The target is a CBS domain-containing protein from Rhodobacterales.

Target sequence: MRDVHQIMQSDVTIITPDTTAQAVAALMQARNIGFVPVCENRRPVGVVTDRDIVLRLMCRTGLGADMSVGQIMSEPVITCRADDSISHGAGIMGDYQIRRLIVCDDDGQIVGILSLGDIARDVCEKTAGETLGEIVEFR

Starting nanobody, numbered sequentially along the chain: QVQLVESGGGLVQAGGSLRLSCAASGFTFSTRSMYWYRQAPGKEREWVAAISGYSSRAEYADSVKGRFTISRDNAKNTVYLQMNSLKPEDTAVYYCYVFGRGDYWGQGTQVTVSA

The predicted pose of the binder on its target:
């Protein structure tokens, strides 16, 4: 049984609650990402997605790009531990109906992001699964 | 069932003050950003102020900065709008608002500022 840290994405872009929506959108574009943890002192306090920006800011009259992400982010943050089993992480995703988890160390500091895609790739690790993963990444 | 109930509106002379309250129920209040909007006759509803669930950080529309203060009391599940130096242009129905699985609005409270 593999642990979460063995399959998670550990190169994580994070921001603070004071970051503006415009700055986060620019970051999302530059890094080609749609999910960004919001942290204070490396401790997750929320998450923001490109969908959150569209629905909670751009679709609301009077809110502008200078609004801080702390106003539009999702709380509470759903997390798991780096040494949790992958099955435990999948269970949390099912229970909360989410596709991504913030992964924390024993001190509650962010160390990664676990996605449903990470779990799916691990399940399909045989040669066929590795070949499919390479094709999807090639695009 | 999310409920938002505004109170504290009324008639006030220009230069005066009012404090609006919004009692919230049916959701976890302490983690949600809360918003005040207003709608003057014949105009679109406009954002006035917001206060985050985390750290209770406040943000304001330019038209009210320095005159209005948003605050929250998580023990009472209540958000407030202190409106000072009121102008006739502030006359509107004021609405409390929260994001959820949908948009949730209060019934509104009328604020009328006479010249």
């Amino acid at each position: 049984m593999r642990d979460v840290h063995q399959i998670m994405q550990s190169d994580v872009t994070i921001i603070t609650p004071d970051t503006t929506a415009q700055a986060v959108a620019a970051l999302m574009q530059a890094r080609n990402i749609g999910f960004v943890p919001v942290c204070e002192n490396r401790r997750p306090v929320g998450v923001v997605t490109d969908r959150d920006i569209v629905l909670r800011l751009m679709c609301r009259t009077g809110l502008g790009a200078d609004m801080s992400v702390g106003q539009i982010m999702s709380e509470p943050v759903i997390t798991c531990r780096a040494d949790d089993s992958i099955s435990h992480g999948a269970g949390i995703m099912g229970d909360y109906q989410i596709r991504r988890l913030i992964v924390c160390d024993d001190d509650g500091q962010i160390v990664g992001i676990l996605s449903l895609g990470d779990i799916a790739r691990d399940v399909c690790e045989k040669t066929a699964g590795e070949t499919l993963g390479e094709i999807v990444e090639f695009r | 069932q999310v409920q938002l109930v505004e109170s504290g509106g009324g008639l006030v002379q220009a230069g005066g003050s009012l404090r609006l309250s919004c009692a919230a129920s049916g959701f976890t209040f302490s983690t949600r950003s809360m918003y005040w909007y207003r709608q003057a006759p014949g105009k679109e509803r406009e954002w006035v102020a917001a206060i985050s669930g985390y750290s209770s950080r406040a943000e304001y529309a330019d038209s009210v900065k320095g005159r209005f203060t948003i605050s929250r009391d998580n023990a009472k599940n209540t958000v407030y709008l202190q409106m000072n130096s009121l102008k006739p242009e502030d006359t509107a129905v004021y609405y409390c608002y929260v994001f959820g699985r949908g948009d949730y609005w209060g019934q509104g409270t009328q604020v009328t500022v006479s010249a």

All structures and outcomes here are computed predictions, and none has been measured in the laboratory.

## Design 1: Y54W

Tyr54, in the binder's CDR2, rests against target Pro17, Gly70 and Met73. With Y54W, predicted affinity falls, and the starting design remains the reference. No reliable binding mode emerges, perhaps because the larger indole fits poorly here.

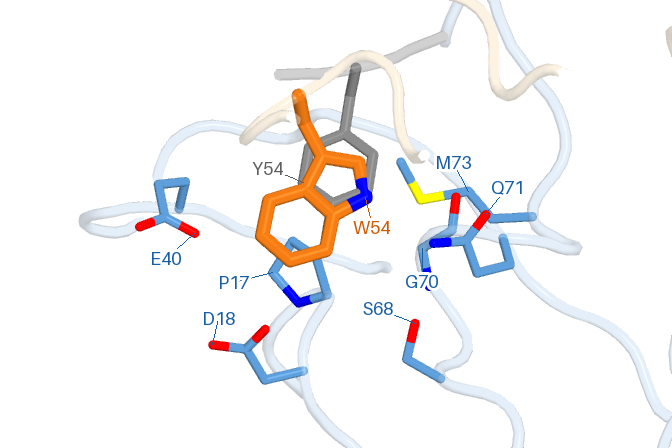
Y54W near target Pro17, Gly70 and Met73, with the old side chain gray, the new one orange and target residues blue. Throughout, dashed lines are the polar contacts of just the one model drawn; the text follows the consensus of the predictions, so the two can differ.

## Design 2: Y35F

Y35F removes a CDR1 hydroxyl that hydrogen-bonds to the backbone of target Gln71. The design ranks far better and becomes the reference. Phe35 only grazes target Leu63, Met67 and Gln71, while binder Tyr54 trades target Gly70 for Val45. A nonpolar ring may suit the leucine and methionine better, since burying a hydroxyl can cost more than its hydrogen bond repays.

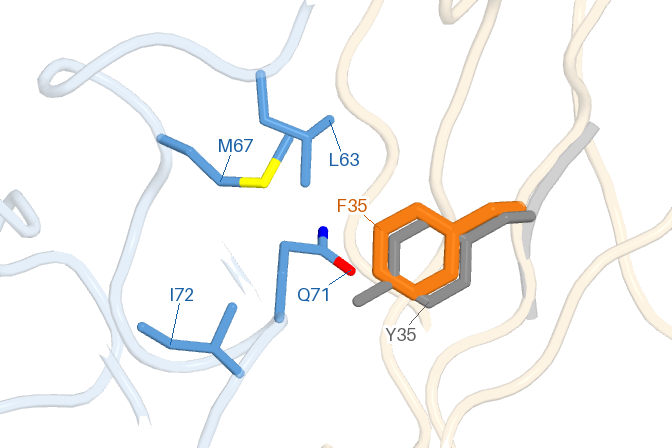
Y35F beside target Leu63, Met67 and Gln71.

## Design 3: I51M, R57S, Y97F

In CDR2, Ile51 brushes target Gln71, and Arg57 forms a salt bridge with target Asp18 and bonds to Gln71 through its own backbone. Tyr97, in CDR3, lies against target Arg60. Together, I51M, R57S and Y97F are predicted to be very harmful. The complex cannot be modelled reliably. Losing the salt bridge is a plausible cause, but no mutation is isolated.

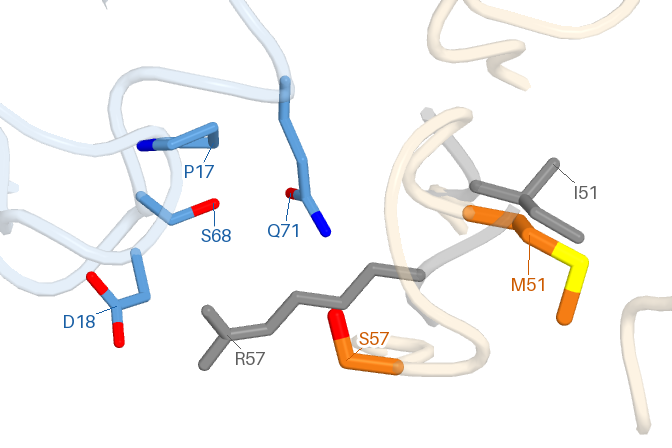
R57S and I51M near target Asp18 and Gln71.

## Design 4: F99W

F99W enlarges a CDR3 ring that contacts target Arg56 and Ile72. Predicted affinity rises, and the mutation is carried forward. Trp99 keeps only the Arg56 contact, so the contacts alone do not explain the gain. The broader indole may offer the arginine a better surface.

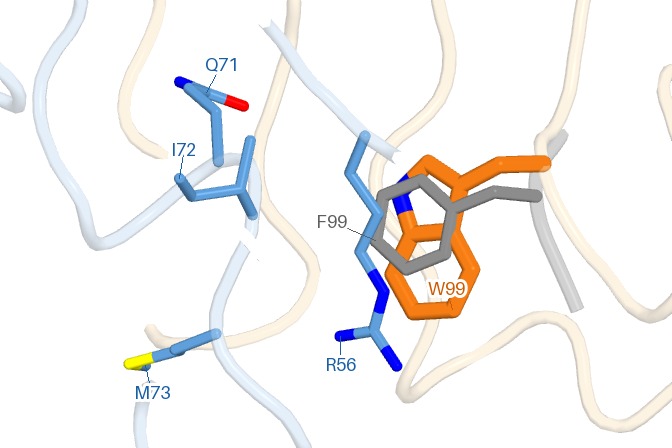
F99W beside target Arg56 and Ile72.

## Design 5: Y54W

Y54W is applied to the updated reference, where Tyr54 touches target Pro17, Val45 and Met73 and its backbone bonds to target Glu75. Predicted affinity drops sharply. Trp54 retains Pro17, Met73 and Glu75 but swaps Val45 for packing and a hydrogen bond at target Gly70. Binder Arg57 also stops packing against target Asp18, suggesting that the bulkier ring disturbs the loop.

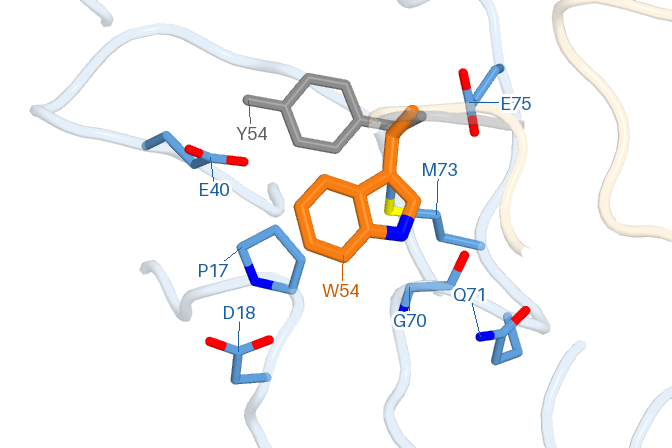
Y54W among target Pro17, Gly70, Met73 and Glu75.

## Design 6: S52N, W99L, D103E

The backbone of Ser52, in CDR2, bonds to target Gln71. In CDR3, Trp99 meets target Arg56, and Asp103 forms a salt bridge with target Arg60. Combining S52N, W99L and D103E ranks far worse and leaves the binder's placement uncertain. Loss of the aromatic face or a lengthened acid could contribute, but the effects cannot be separated.

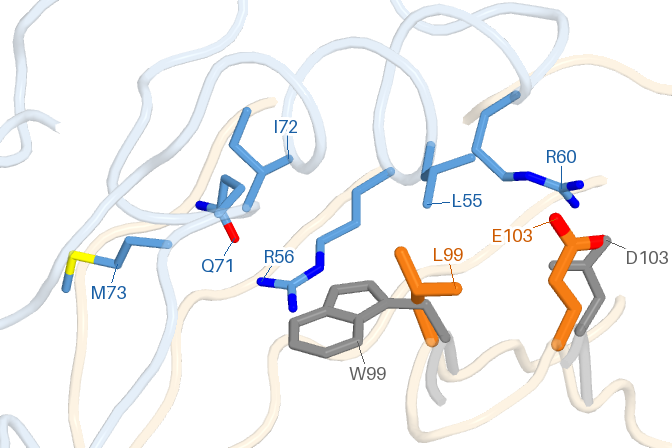
W99L and D103E laid onto the earlier pose, near target Arg56 and Arg60.

## Design 7: E59I

Glu59, in CDR2, nestles against target Ser68 and Gln71, hydrogen-bonding to both side chains and the Ser68 backbone. E59I lowers predicted affinity steeply. No dependable pose is found, probably because isoleucine's side chain cannot satisfy these polar groups.

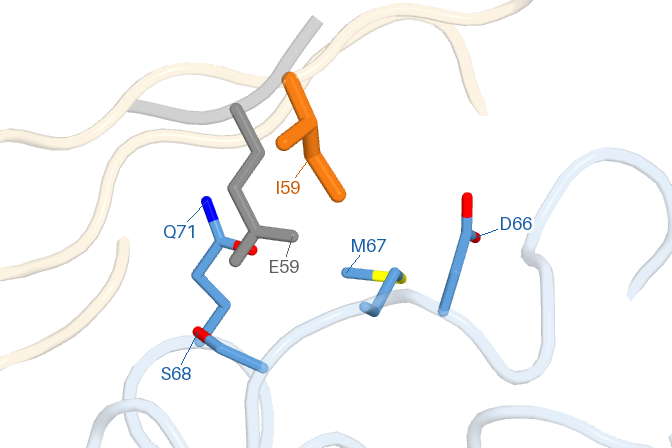
E59I near target Ser68 and Gln71.

## Design 8: E59Y

E59Y puts a phenol in place of the same carboxylate, the partner of target Ser68 and Gln71. The mutation is predicted to be strongly harmful, and the binding mode is again unresolved. A single hydroxyl on a rigid ring apparently cannot reproduce glutamate's hydrogen-bond network.

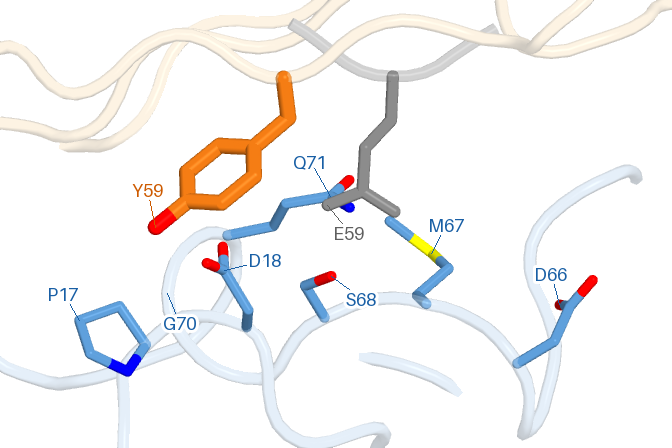
E59Y near target Met67, Ser68 and Gln71.

## Design 9: W99Y

W99Y changes the CDR3 ring lying against target Arg56. This design ranks far below the reference and yields no trustworthy complex. Aromatic character alone seems insufficient, and the indole's size or shape may matter.

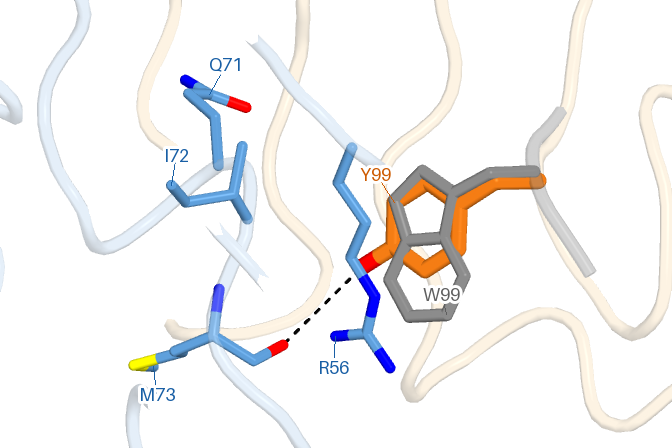
W99Y near target Arg56, Gln71 and Ile72.

## Design 10: T31I, F35Y, W99F

T31I alters a CDR1 residue touching target Glu75, while F35Y and W99F restore the starting residues beside target Leu63 and Arg56, respectively. Predicted affinity falls a long way, with no convincing pose. Undoing two favorable mutations probably contributes, leaving the effect of T31I unknown.

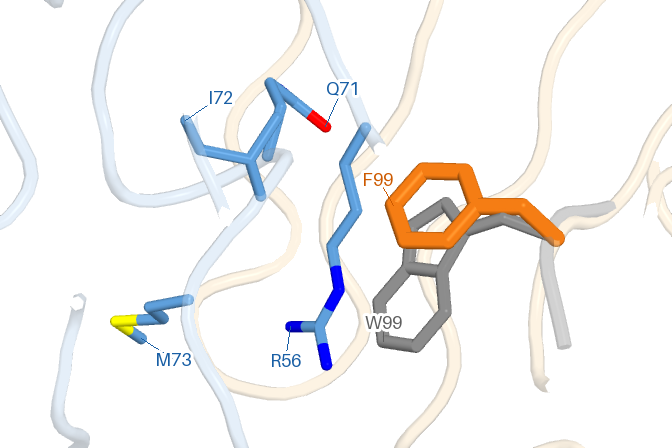
W99F laid onto the earlier pose, near target Arg56 and Ile72.

## Design 11: Y54N

Y54N replaces the ring covering target Pro17, Val45 and Met73 with a short amide. The design ranks much worse, and its interface is not reliably defined. Asparagine is likely too small and polar for this hydrophobic patch.

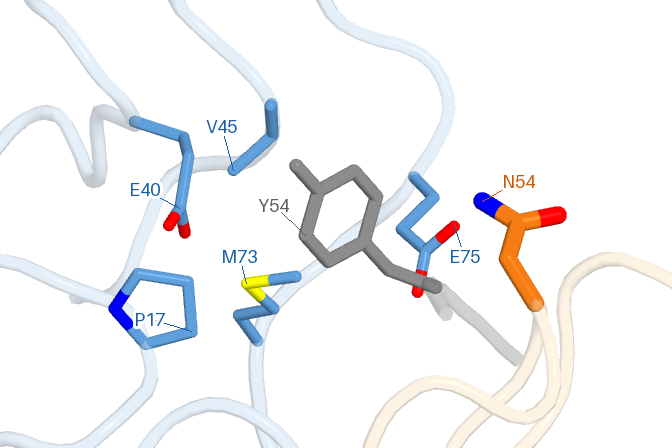
Y54N laid onto the earlier pose, near target Pro17, Val45 and Met73.

## Design 12: T31S, I51S, Y97Q

Binder Thr31 contacts target Glu75, Ile51 skims target Gln71, and Tyr97 both packs against and hydrogen-bonds to target Arg60. T31S, I51S and Y97Q are jointly predicted to be highly harmful. No clear binding mode remains. Serine at 51 might weaken the nanobody's own packing, but individual effects are unresolved.

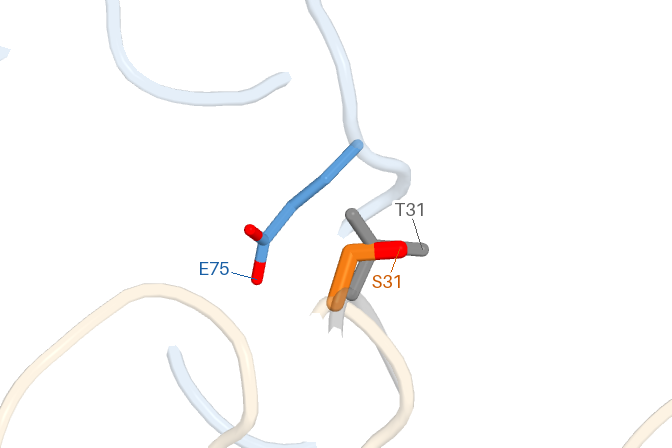
T31S laid onto the earlier pose, beside target Glu75.

## Design 13: Y54F

Y54F removes just the hydroxyl from the ring on target Pro17, Val45 and Met73. Predicted affinity falls markedly. Phe54 leaves that patch and contacts only target Glu75, which gains bonds from the backbones of binder Gly53 and Ser55. Binder Arg57 shifts its packing from target Asp18 to Pro17. The hydroxyl may help position the ring, though no hydrogen bond from it is evident.

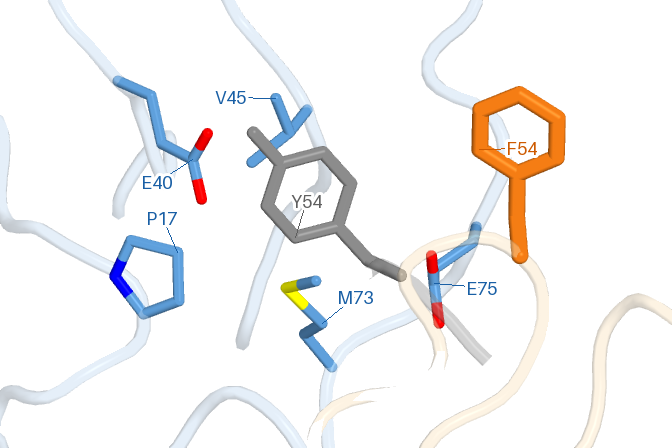
Y54F with target Pro17, Val45, Met73 and Glu75.

## Design 14: Y97S

Y97S shortens the CDR3 side chain that leans on and hydrogen-bonds to target Arg60. The mutation is predicted to be helpful and joins the reference. Ser97 keeps a hydrogen bond to Arg60 without the packing. The ring therefore seems dispensable, and a compact hydroxyl may leave the arginine more room.

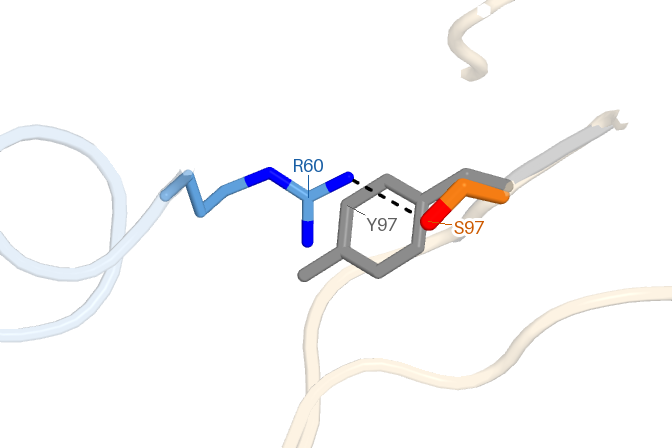
Y97S beside target Arg60.

## Design 15: Y54W

With Ser97 in place, Y54W again replaces the tyrosine on target Pro17, Val45 and Met73. The design ranks worse. Trp54 moves to target Glu75 and Pro76, and binder Gly53 and Ser55 gain bonds to Glu75. Binder Trp47 loses target Gly62, and binder Glu59 loses its bond to target Gln71. The extra bonds apparently do not offset these losses and the uncovered hydrophobic patch.

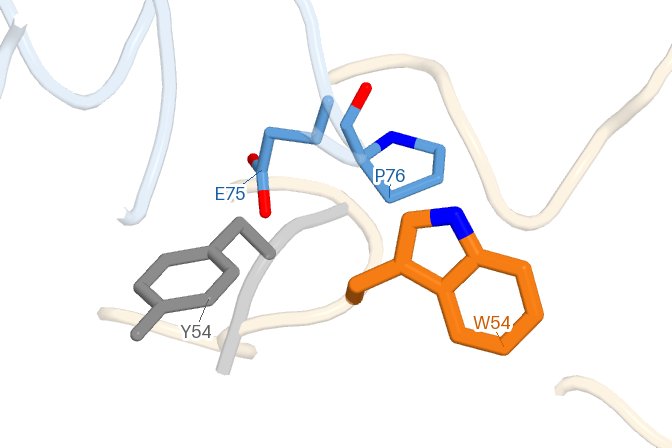
Y54W near target Glu75 and Pro76, with the old binder laid onto the new pose.

## Design 16: T31Y, S55R, V98I

Thr31 touches target Glu75, Ser55 in CDR2 has no persistent partner, and Val98 in CDR3 lightly contacts target Arg60. With T31Y, S55R and V98I, predicted affinity rises, and all three are kept. Tyr31 spans target Glu75 and Pro76, the Ile98 backbone bonds to Arg60, and binder Glu59 adds contact with target Met67. Arg55 still lacks a steady partner. Wider coverage may explain the gain, but no single mutation can be credited.

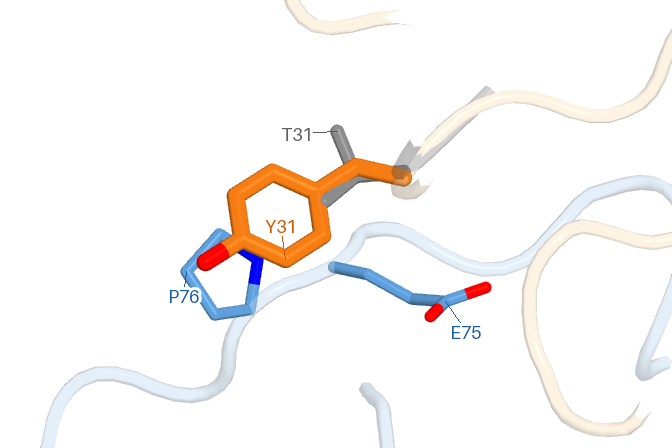
T31Y beside target Glu75 and Pro76.

## Final design and target preferences

Design 16 is the best overall, ranking far above the start with a confidently predicted interface. It carries T31Y, Y35F, S55R, Y97S, V98I and F99W.

Final sequence: QVQLVESGGGLVQAGGSLRLSCAASGFTFSYRSMFWYRQAPGKEREWVAAISGYRSRAEYADSVKGRFTISRDNAKNTVYLQMNSLKPEDTAVYYCSIWGRGDYWGQGTQVTVSA

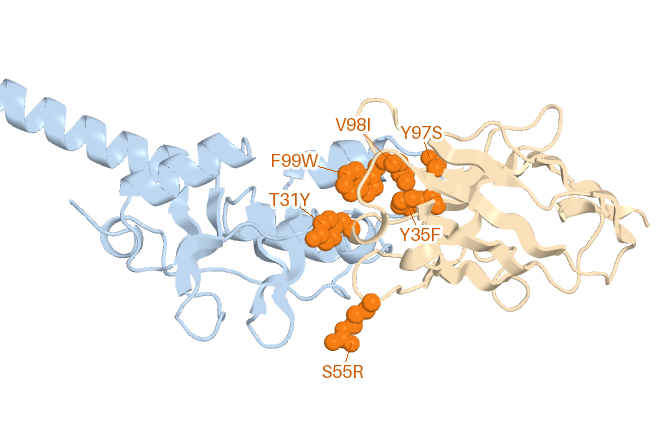
The final complex, with the target pale blue, the binder pale orange and side chains that differ from the start as orange spheres.

The predictions favor a polar network around target Gln71, supplied by binder Ser33, Glu59 and the backbones of Ser52 and Arg57. Glu59 also holds target Ser68, and Arg57 pairs with target Asp18. Alongside, target Leu63 and Met67 suit nonpolar rings, here binder Phe35 and framework Trp47. The target's Pro17, Val45 and Met73 patch prefers tyrosine at binder position 54.

In CDR3, the predictions favor tryptophan at 99, which in the final model contacts target Arg56 and Arg60 and bonds to the target's Gln71 backbone. Arg60 also engages a small hydroxyl at binder position 97, the Ile98 backbone and the Asp103 carboxylate. Binder Tyr31 over target Glu75 and Pro76 is supported only in combination.

The substitutions to avoid, on these predictions, are tryptophan, phenylalanine or asparagine at binder position 54, isoleucine or tyrosine at 59, and tyrosine at 35 or 99.